# Exploring a minibinder interface on an AsnC family regulator

The binder covers a patch where a helix lies beside a set of strands on the target, an AsnC family transcriptional regulator from Sphingomonadaceae. This surface mixes nonpolar side chains with charged and polar ones, and a strand edge offers backbone hydrogen bonds. Every structure and binding outcome here comes from prediction, with nothing measured experimentally.

The target sequence, possibly one domain of the protein: MTEDRILDRHDWRILDAVQADGKISLADLSEKVGLSRTPCQIRLRRLEDEGFITGYHARLNMRMIRKNYVVFIQVKLEGTSRRHLEQFNRAVRKMDAIQSCHMMAGGYDYLLKVRCRNMEEYRVILTDSINNLPGVYQTTTFPVMEEVKRSPGVDLSARI

The starting minibinder, 70 residues long: SMSVEEIQQEVGNQIFQGMAEREIGLTDEQIVFFFNLAKEMAKEKSAQGKSAEEIKREFKEKLDKILAAL

Predicted structure:
């Protein structure tokens, strides 16, 4: 009989806490979740091993490292056959300069996000990298005037 | 005097400012055009003995006129 692999309330609480603080100690995590350390650690390890937690990453102060220029780029492809989309997607996945890439419904095909030091660096990225993506017909750049909110997490409040 | 990097950064800042003030996006051809225009103006006006500040002001004026016509 195949058992259903569902998350219980303790699992959801672990995910919520770790999402908020990836460096949370086991002691603090277990207290927050309402478990002793051993069952908490076993659950955390299982969540990692099963792929519910895919990794841990530092959040960087983009202004202090001078990576606070953000632009969004609307991309229109010459064609949107399955082959065209796959070629574009493969090329984008290899480009470290692109922070995100979303295939869009509407009047353009993709929305890219680039983060860099200034407009001159962006011009180089645009001409040397983005314009060389396969099948690009046109790009339109929209500078971000202000990054009002940047949240990597998801609201799990309904689950805990 | 300003370094090449500082001049290019200032040109980039003016392009960004112009886009933000007018709430417009620019195509890749338009962005490349403005950087090339700034390079050509800097070369020409420097040969005429104009200061970096005069060149930046003249570029801004031309940028604003072209953006207003879009």
């Amino acid at each position: 009989m195949t058992e259903d692999r569902i998350l219980d309330r303790h699992d959801w609480r672990i995910l919520d806490a770790v999402q908020a603080d990836g460096k949370i100690s086991l002691a603090d995590l277990s207290e927050k979740v309402g478990l002793s350390r051993t069952p908490c650690q076993i659950r955390l390890r299982r969540l990692e091993d099963e792929g519910f937690i895919t990794g841990y990453h530092a959040r960087l102060n983009m202004r202090m490292i001078r990576k606070n220029y953000v632009v969004f780029i609307q991309v229109k492809l010459e064609g949107t056959s399955r082959r065209h989309l796959e070629q574009f997607n493969r090329a984008v996945r290899k480009m470290d300069a692109i922070q995100s890439c979303h295939m869009m419904a509407g009047g353009y095909d993709y929305l890219l996000k680039v983060r860099c030091r200034n407009m001159e660096e962006y011009r180089v990225i645009l001409t040397d990298s983005i314009n060389n993506l396969p099948g690009v017909y046109q790009t339109t750049t929209f500078p971000v005037m202000e990054e009002v909110k940047r949240s990597p997490g998801v609201d799990l409040s309904a689950r805990i | 005097s300003m370094s090449v990097e500082e001049i290019q950064q200032e040109v980039g800042n003016q392009i960004f400012q112009g886009m933000a003030e007018r709430e417009i996006g620019l195509t890749d051809e338009q962005i490349v055009f403005f950087f090339n225009l700034a390079k050509e103006m800097a070369k020409e006006k420097s040969a005429q003995g104009k200061s970096a500040e005069e060149i930046k002001r003249e570029f801004k004026e031309k940028l604003d006129k072209i953006l207003a016509a879009l």

On the binder's first helix, F16, M19 and A20 cover target T141, P143 and M145. The following loop pairs with the strand edge, and D28, I31 and F35 on the second helix face the target helix. Each candidate is made from, and compared with, the best design so far, called the template. Substitutions always refer to the binder.

## I24W/D28H

Q: What happens when loop residue I24 becomes tryptophan and D28, on the second helix, becomes histidine?

A: Predicted affinity falls, so the starting design stays the template. I24 only grazes target F142 and P143, but D28 rests against L126 and hydrogen-bonds with N131 and T139. The candidate has no reliable pose. Histidine may disturb those bonds, though either substitution could be responsible.

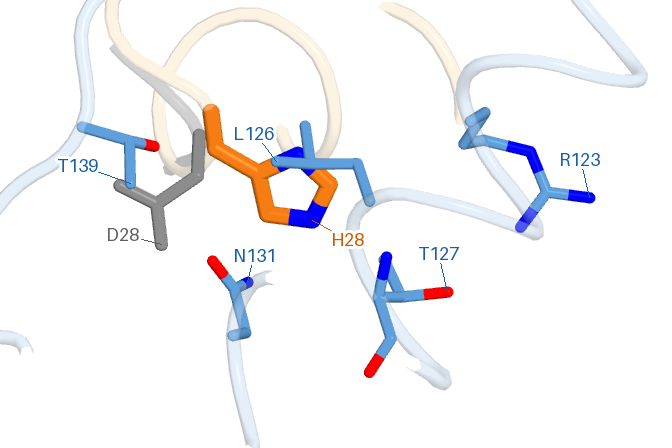
D28H is overlaid on the earlier pose, with the old side chain gray, the new one orange and target residues, including L126, N131 and T139, blue. The close-ups each come from a single predicted structure, whose polar contacts are dashed; a bond that most other predictions lack is treated as absent in the text.

## N13M/F35W

Q: How do methionine at 13 in the first helix and tryptophan at 35 in the second fare?

A: The pair is predicted to be damaging and is dropped. N13 hydrogen-bonds to target Y69, while F35 lies across M119, E120 and R123. Methionine is a poor hydrogen-bond partner and tryptophan needs more room, but the candidate cannot be placed confidently enough to check either explanation.

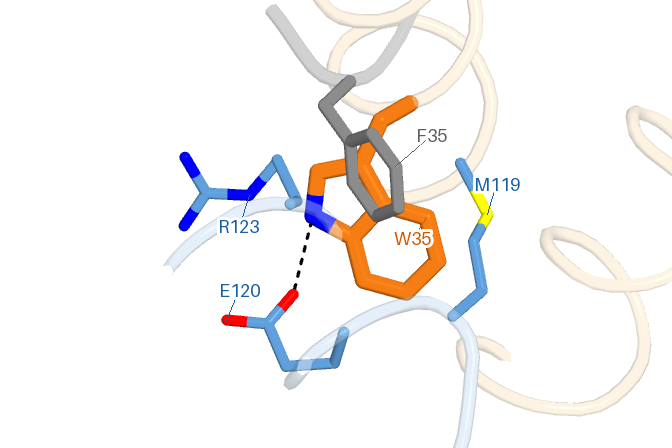
F35W is shown beside target M119, E120 and R123.

## F16M/L26R

Q: What follows from trading the ring at 16 for methionine and putting arginine in the loop at 26?

A: The modelled interaction gets weaker, and the template stands. F16 sits against target P143, and the L26 backbone bonds to that of T141. No dependable pose emerges for the candidate. Aromatic rings stack well on proline, so losing one may contribute.

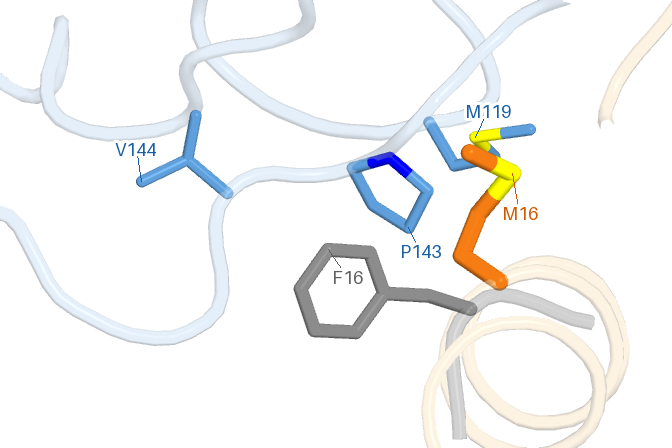
F16M is superimposed on the earlier pose near target M119, P143 and V144.

## L26H/I31L

Q: What if position 26 takes histidine while I31, on the second helix, becomes leucine?

A: This combination is predicted to be harmful and is set aside. In the template, L26 pairs with target T141, and I31 nestles among M119, L126 and T141. The candidate's placement is uncertain, leaving the effects of a more polar loop and a differently branched side chain entangled.

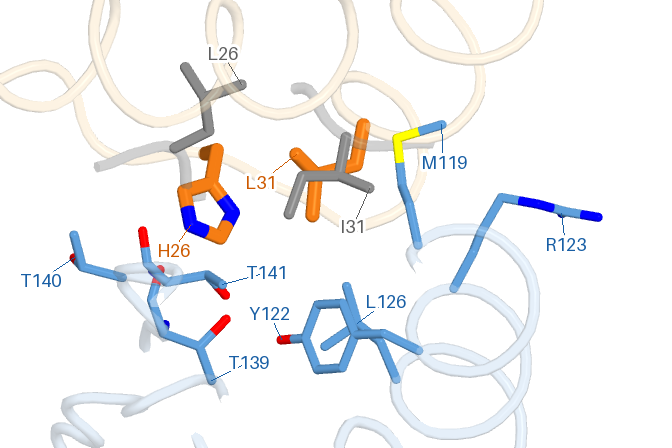
I31L and L26H appear with target residues including M119, L126 and T141.

## A20Y/I31Y

Q: How does the interface respond to tyrosines at both 20 and 31?

A: Predicted affinity falls, and neither is kept. A20 touches target M145, and I31 sits between the target's helix and strand. Tyrosine brings bulk and a hydroxyl to each spot. Crowding is plausible, although there is no trustworthy pose to show it.

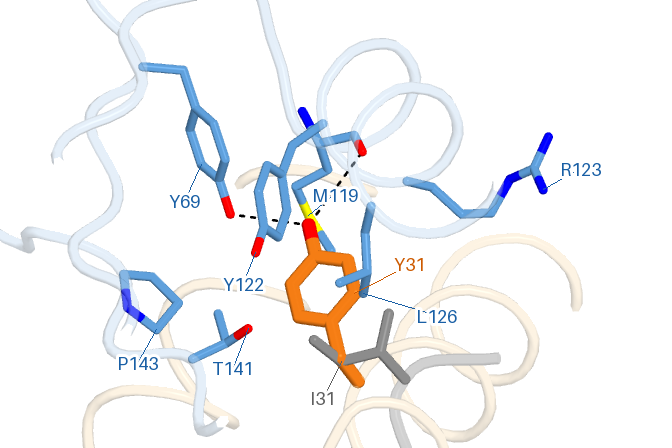
I31Y is drawn among target residues including M119, Y122, L126 and T141.

## G12N/L26P

Q: What comes of asparagine at 12 in the first helix, together with proline at 26?

A: The modelled interaction weakens, leaving the template unchanged. G12 scarcely reaches target M119, whereas L26 makes the backbone bond to T141. Proline lacks an amide hydrogen and restricts the backbone, so it could upset that pairing, but the candidate's binding geometry is unresolved.

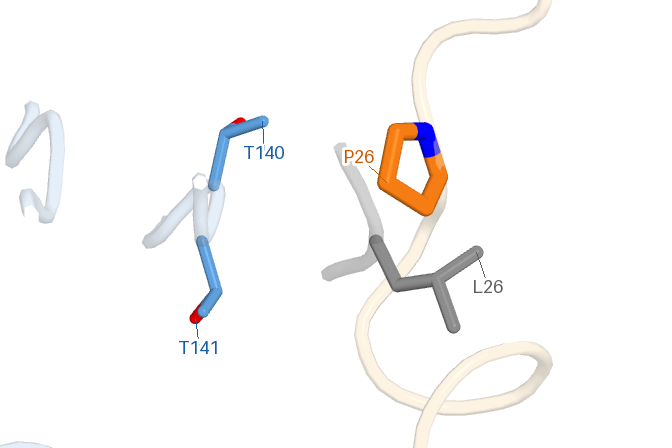
L26P is shown next to target T140 and T141.

## G12Y/N13D

Q: What happens with tyrosine at 12 and aspartate beside it at 13?

A: Predicted affinity rises, and this candidate becomes the template. Y12 lies against target M119 and E120, which glycine has no side chain to cover. D13 gives up the hydrogen bond to Y69 and just brushes M119, while binder Q8 loses contact with E120. The added ring may outweigh these losses, but aspartate could also contribute.

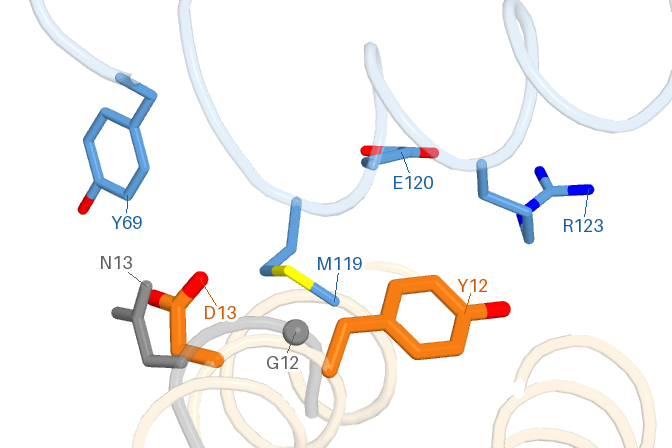
G12Y and N13D are shown with target Y69, M119, E120 and R123.

## Y12F/F16I

Q: What is the effect of removing the hydroxyl at 12 and replacing F16 with isoleucine?

A: The pair is predicted to be severely damaging and is discarded. Both template rings touch target M119, with Y12 also meeting E120 and F16 meeting P143. The candidate finds no convincing pose. As with F16M/L26R, a setback accompanies loss of the ring at 16, though the hydroxyl may matter too.

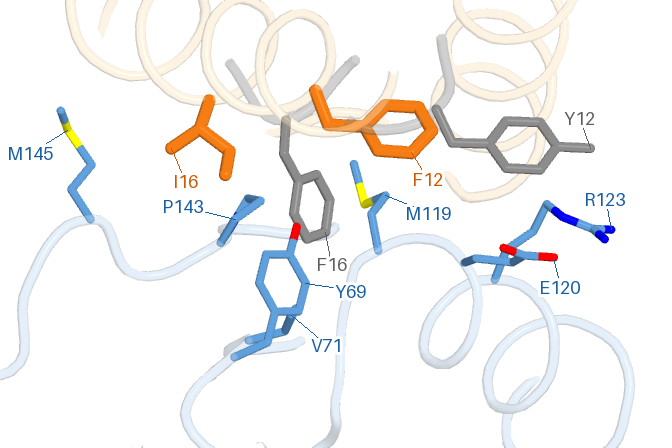
F16I and Y12F appear near target residues including M119, E120 and P143.

## Y12G/A20G

Q: What if positions 12 and 20 both shrink to glycine?

A: The change is predicted to be tolerated, with affinity about level, so the template keeps Y12 and A20. The glycines hardly reach the target, and D28 loses its backbone bond to target T139. However, D13 gains a hydrogen bond to target Y69, and F16 reaches M145. These gains may compensate, which cautions against crediting Y12 alone for the earlier improvement.

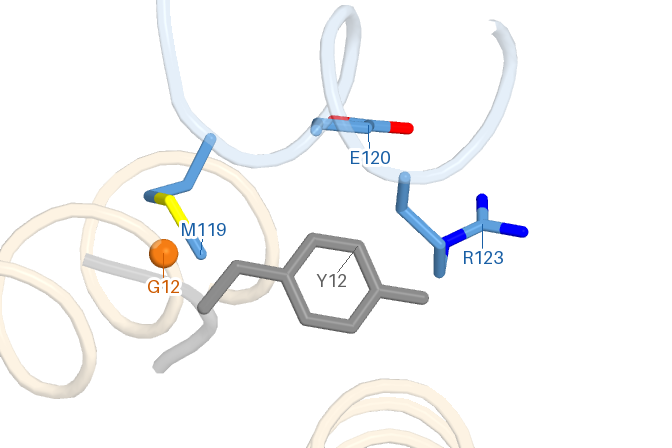
Y12G is shown facing target M119, E120 and R123.

## D13A/F35I

Q: How do alanine at 13 and isoleucine at 35 compare with the template?

A: Predicted affinity falls sharply, and both are dropped. D13 only skims target M119, while F35 rests on M119 and R123. That makes the lost ring the likelier cause, but the substitutions come together and yield no reliable pose.

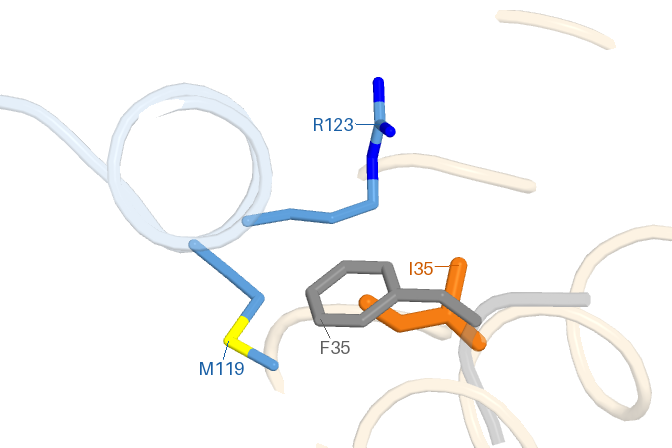
F35I is drawn beside target M119 and R123.

## F16W/A20V

Q: What results from enlarging F16 to tryptophan and A20 to valine?

A: Together they are predicted to be advantageous, and both enter the template. W16 keeps target M119 and P143 and extends to Y69 and V71, while V20 touches P143 as well as M145. Elsewhere, binder Y12 reaches target R123 and binder E23 reaches M145, though D28 leaves L126. Fuller coverage of this largely nonpolar patch probably explains the gain.

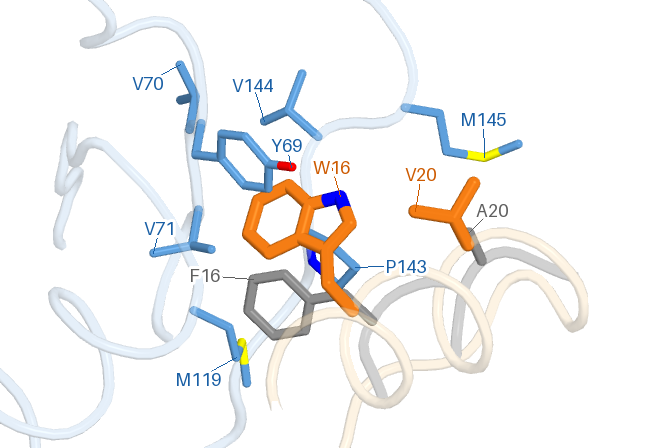
F16W and A20V appear with target residues including Y69, V71, P143 and M145.

## Y12R

Q: What does arginine at 12 do on its own?

A: The modelled interaction gets much weaker, so Y12 stays. Its ring spans target M119, E120 and R123, whereas the arginine candidate cannot be placed with confidence. Arginine might seem a partner for E120, but R123 could repel it. Since glycine is tolerated here in an earlier pair, an unsuitable charge may matter more than the missing ring.

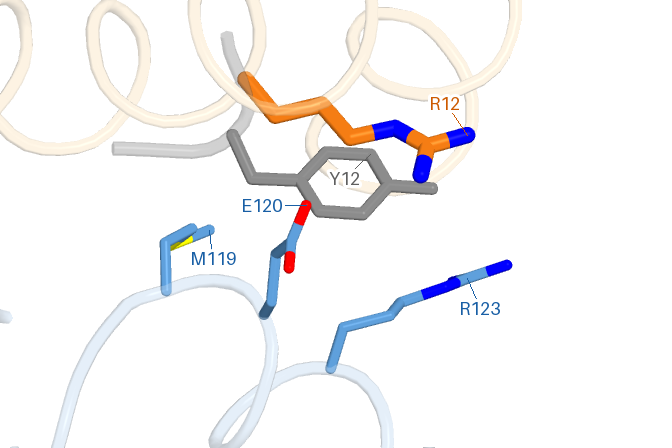
Y12R is shown against target M119, E120 and R123.

## D28T/F35S

Q: How do small hydroxyl side chains fare at 28 and 35?

A: They are predicted to be harmful as a pair and are not retained. T28 keeps the backbone bond to target T139, adds further hydrogen bonding there and touches L126. S35 holds R123 but loses M119. Binder M19 and I31 pick up M119, while Y12 loses R123 and M19 loses T141. Removing the ring may cost more than the new contacts repay.

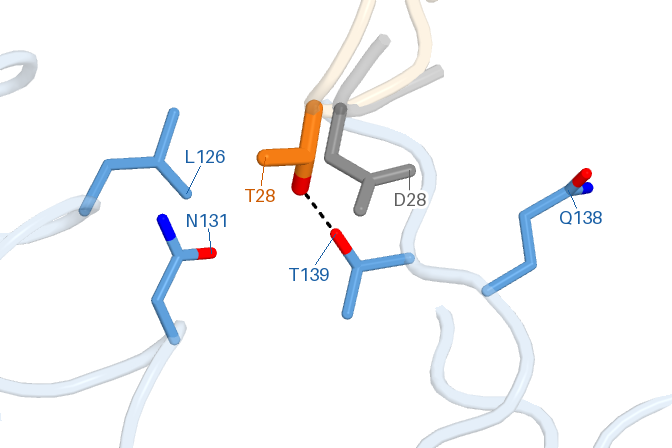
D28T is drawn with target L126, N131, Q138 and T139.

## M19W/F35W

Q: What happens when tryptophan replaces both M19 on the first helix and F35 on the second?

A: Predicted affinity falls steeply, and the template holds. W19 retains target T141 and P143 and adds M119, while W35 loses M119 and keeps R123. Binder D28 regains L126, but Q9, Y12 and T27 lose target E120, R123 and Q138, respectively. Such scattered losses suggest that the bulky rings shift how the binder sits.

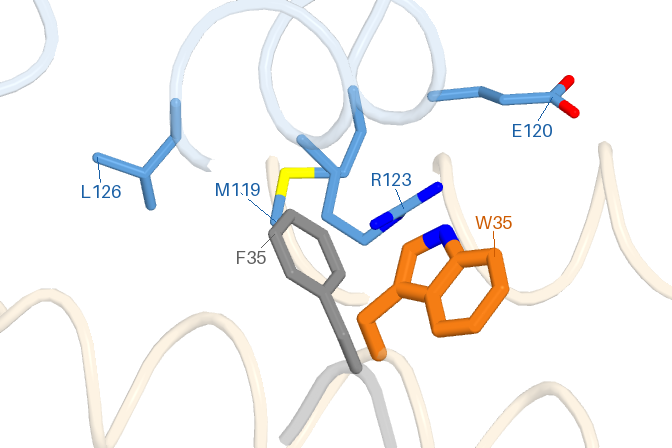
F35W appears alongside target M119, E120, R123 and L126.

## M19T

Q: What about threonine alone at 19?

A: It is predicted to be very harmful, so M19 is retained. Methionine stretches over target T141 and P143, and with threonine no credible pose is found. A short, polar, branched side chain probably cannot cover that span, and it is also less suited to a helix.

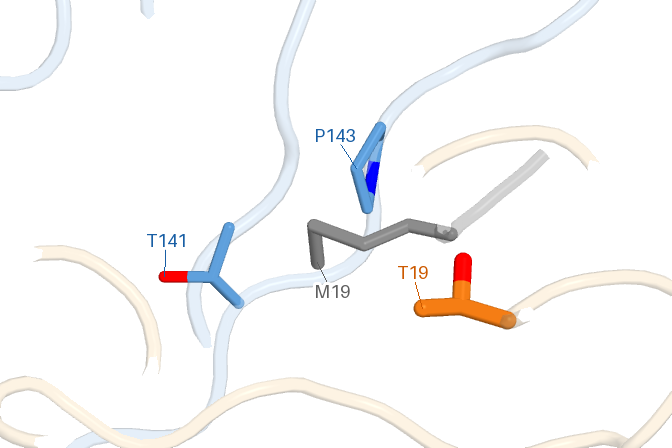
M19T is shown near target T141 and P143.

## F35K

Q: How does lysine compare with phenylalanine at 35?

A: The modelled interaction becomes far weaker, and F35 stays. Its ring lies on target M119 and R123, while the lysine candidate has no well-defined placement. Lysine would remove a flat nonpolar face and bring positive charge near arginine. This lone substitution supports what the paired ones suggest about the importance of F35.

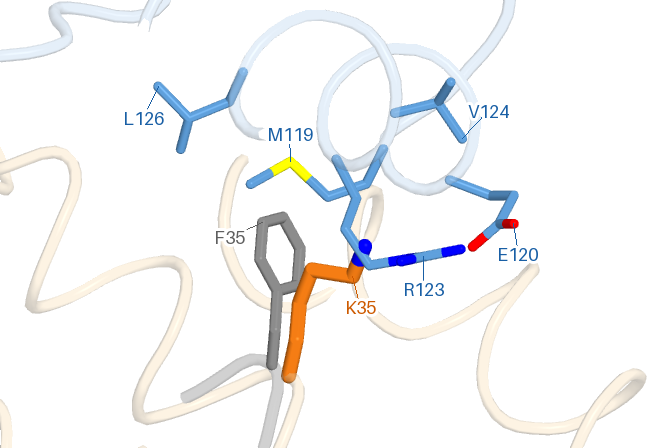
F35K is laid over the earlier pose near target residues including M119, E120 and R123.

## I31L

Q: What does leucine at 31 do without an accompanying loop substitution?

A: It is predicted to be helpful and joins the template. L31 touches target L126 and T141 just as isoleucine does, and binder I15 loses M119, so the contacts do not explain the gain. Leucine's greater preference for helices might. The setback with L26H/I31L may therefore reflect the histidine or the different template.

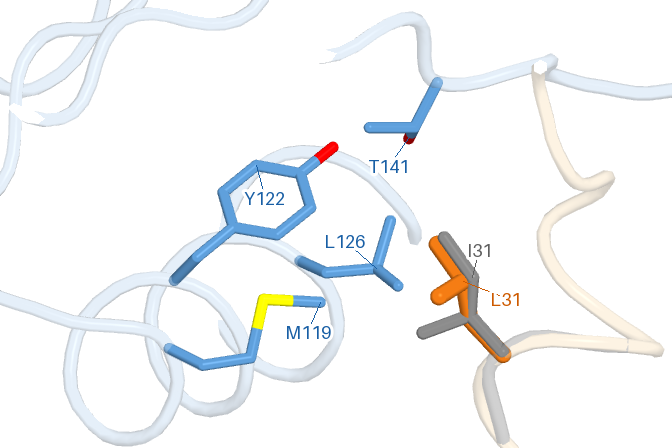
I31L is drawn among target M119, Y122, L126 and T141.

## V32L/A38G

Q: What follows from leucine at 32 and glycine at 38, both on the second helix?

A: Predicted affinity rises, and both are carried forward. Neither original residue has a persistent target contact. L32 only grazes target T127 and N131, and G38 still makes no lasting contact, so the interface offers little explanation and neither substitution can take the credit.

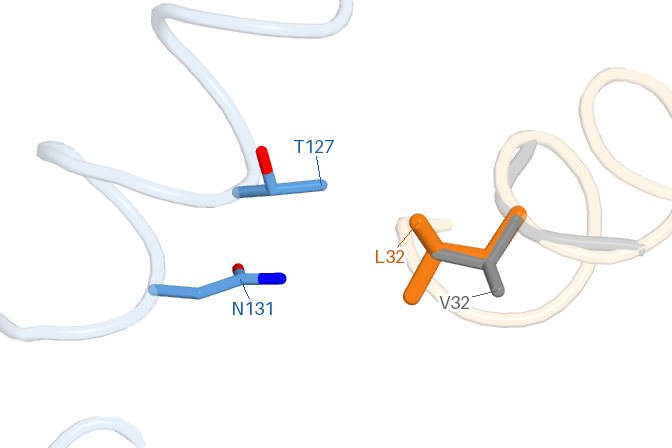
V32L is shown beside target T127 and N131.

## What the target wants from a binder

The best design carries G12Y/N13D/F16W/A20V/I31L/V32L/A38G. Its interface is confidently modelled, and its predicted binding is far better than that of the starting design.

Its sequence: SMSVEEIQQEVYDQIWQGMVEREIGLTDEQLLFFFNLGKEMAKEKSAQGKSAEEIKREFKEKLDKILAAL

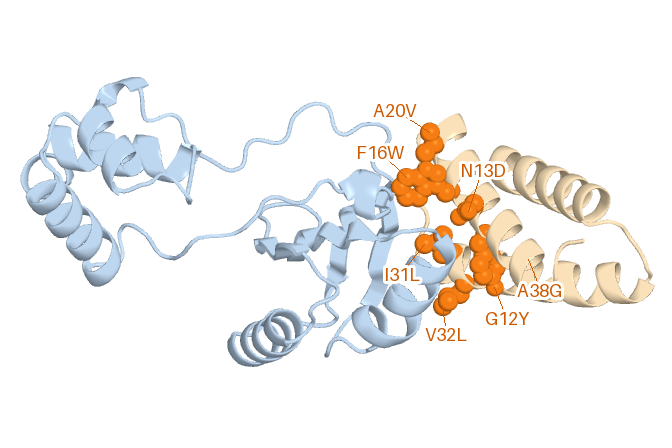
The final complex shows the target in pale blue and the binder in pale orange, with side chains that differ from the start as orange spheres.

The predictions favor nonpolar coverage around target M119 and P143. On the binder's first helix, that means a large aromatic W16 reaching the Y69–V71 strand, a flexible M19 across T141 and P143, and a compact V20 on P143 and M145. Binder Y12 covers M119, E120 and R123, and D13 hydrogen-bonds to the M119 backbone, although their separate contributions are uncertain.

Along the strand edge, the favored design pairs the backbones of binder L26 and D28 with target T141 and T139. On the second helix, the predictions prefer leucine at 31 against L126 and T141, and phenylalanine at 35 against M119 and R123.

They argue most clearly against positive charge at 12 or 35 and a short polar residue at 19. Paired substitutions also suggest caution about removing the ring at 16, resizing the ring at 35, replacing L26, or putting bulky aromatics at 19 or 31.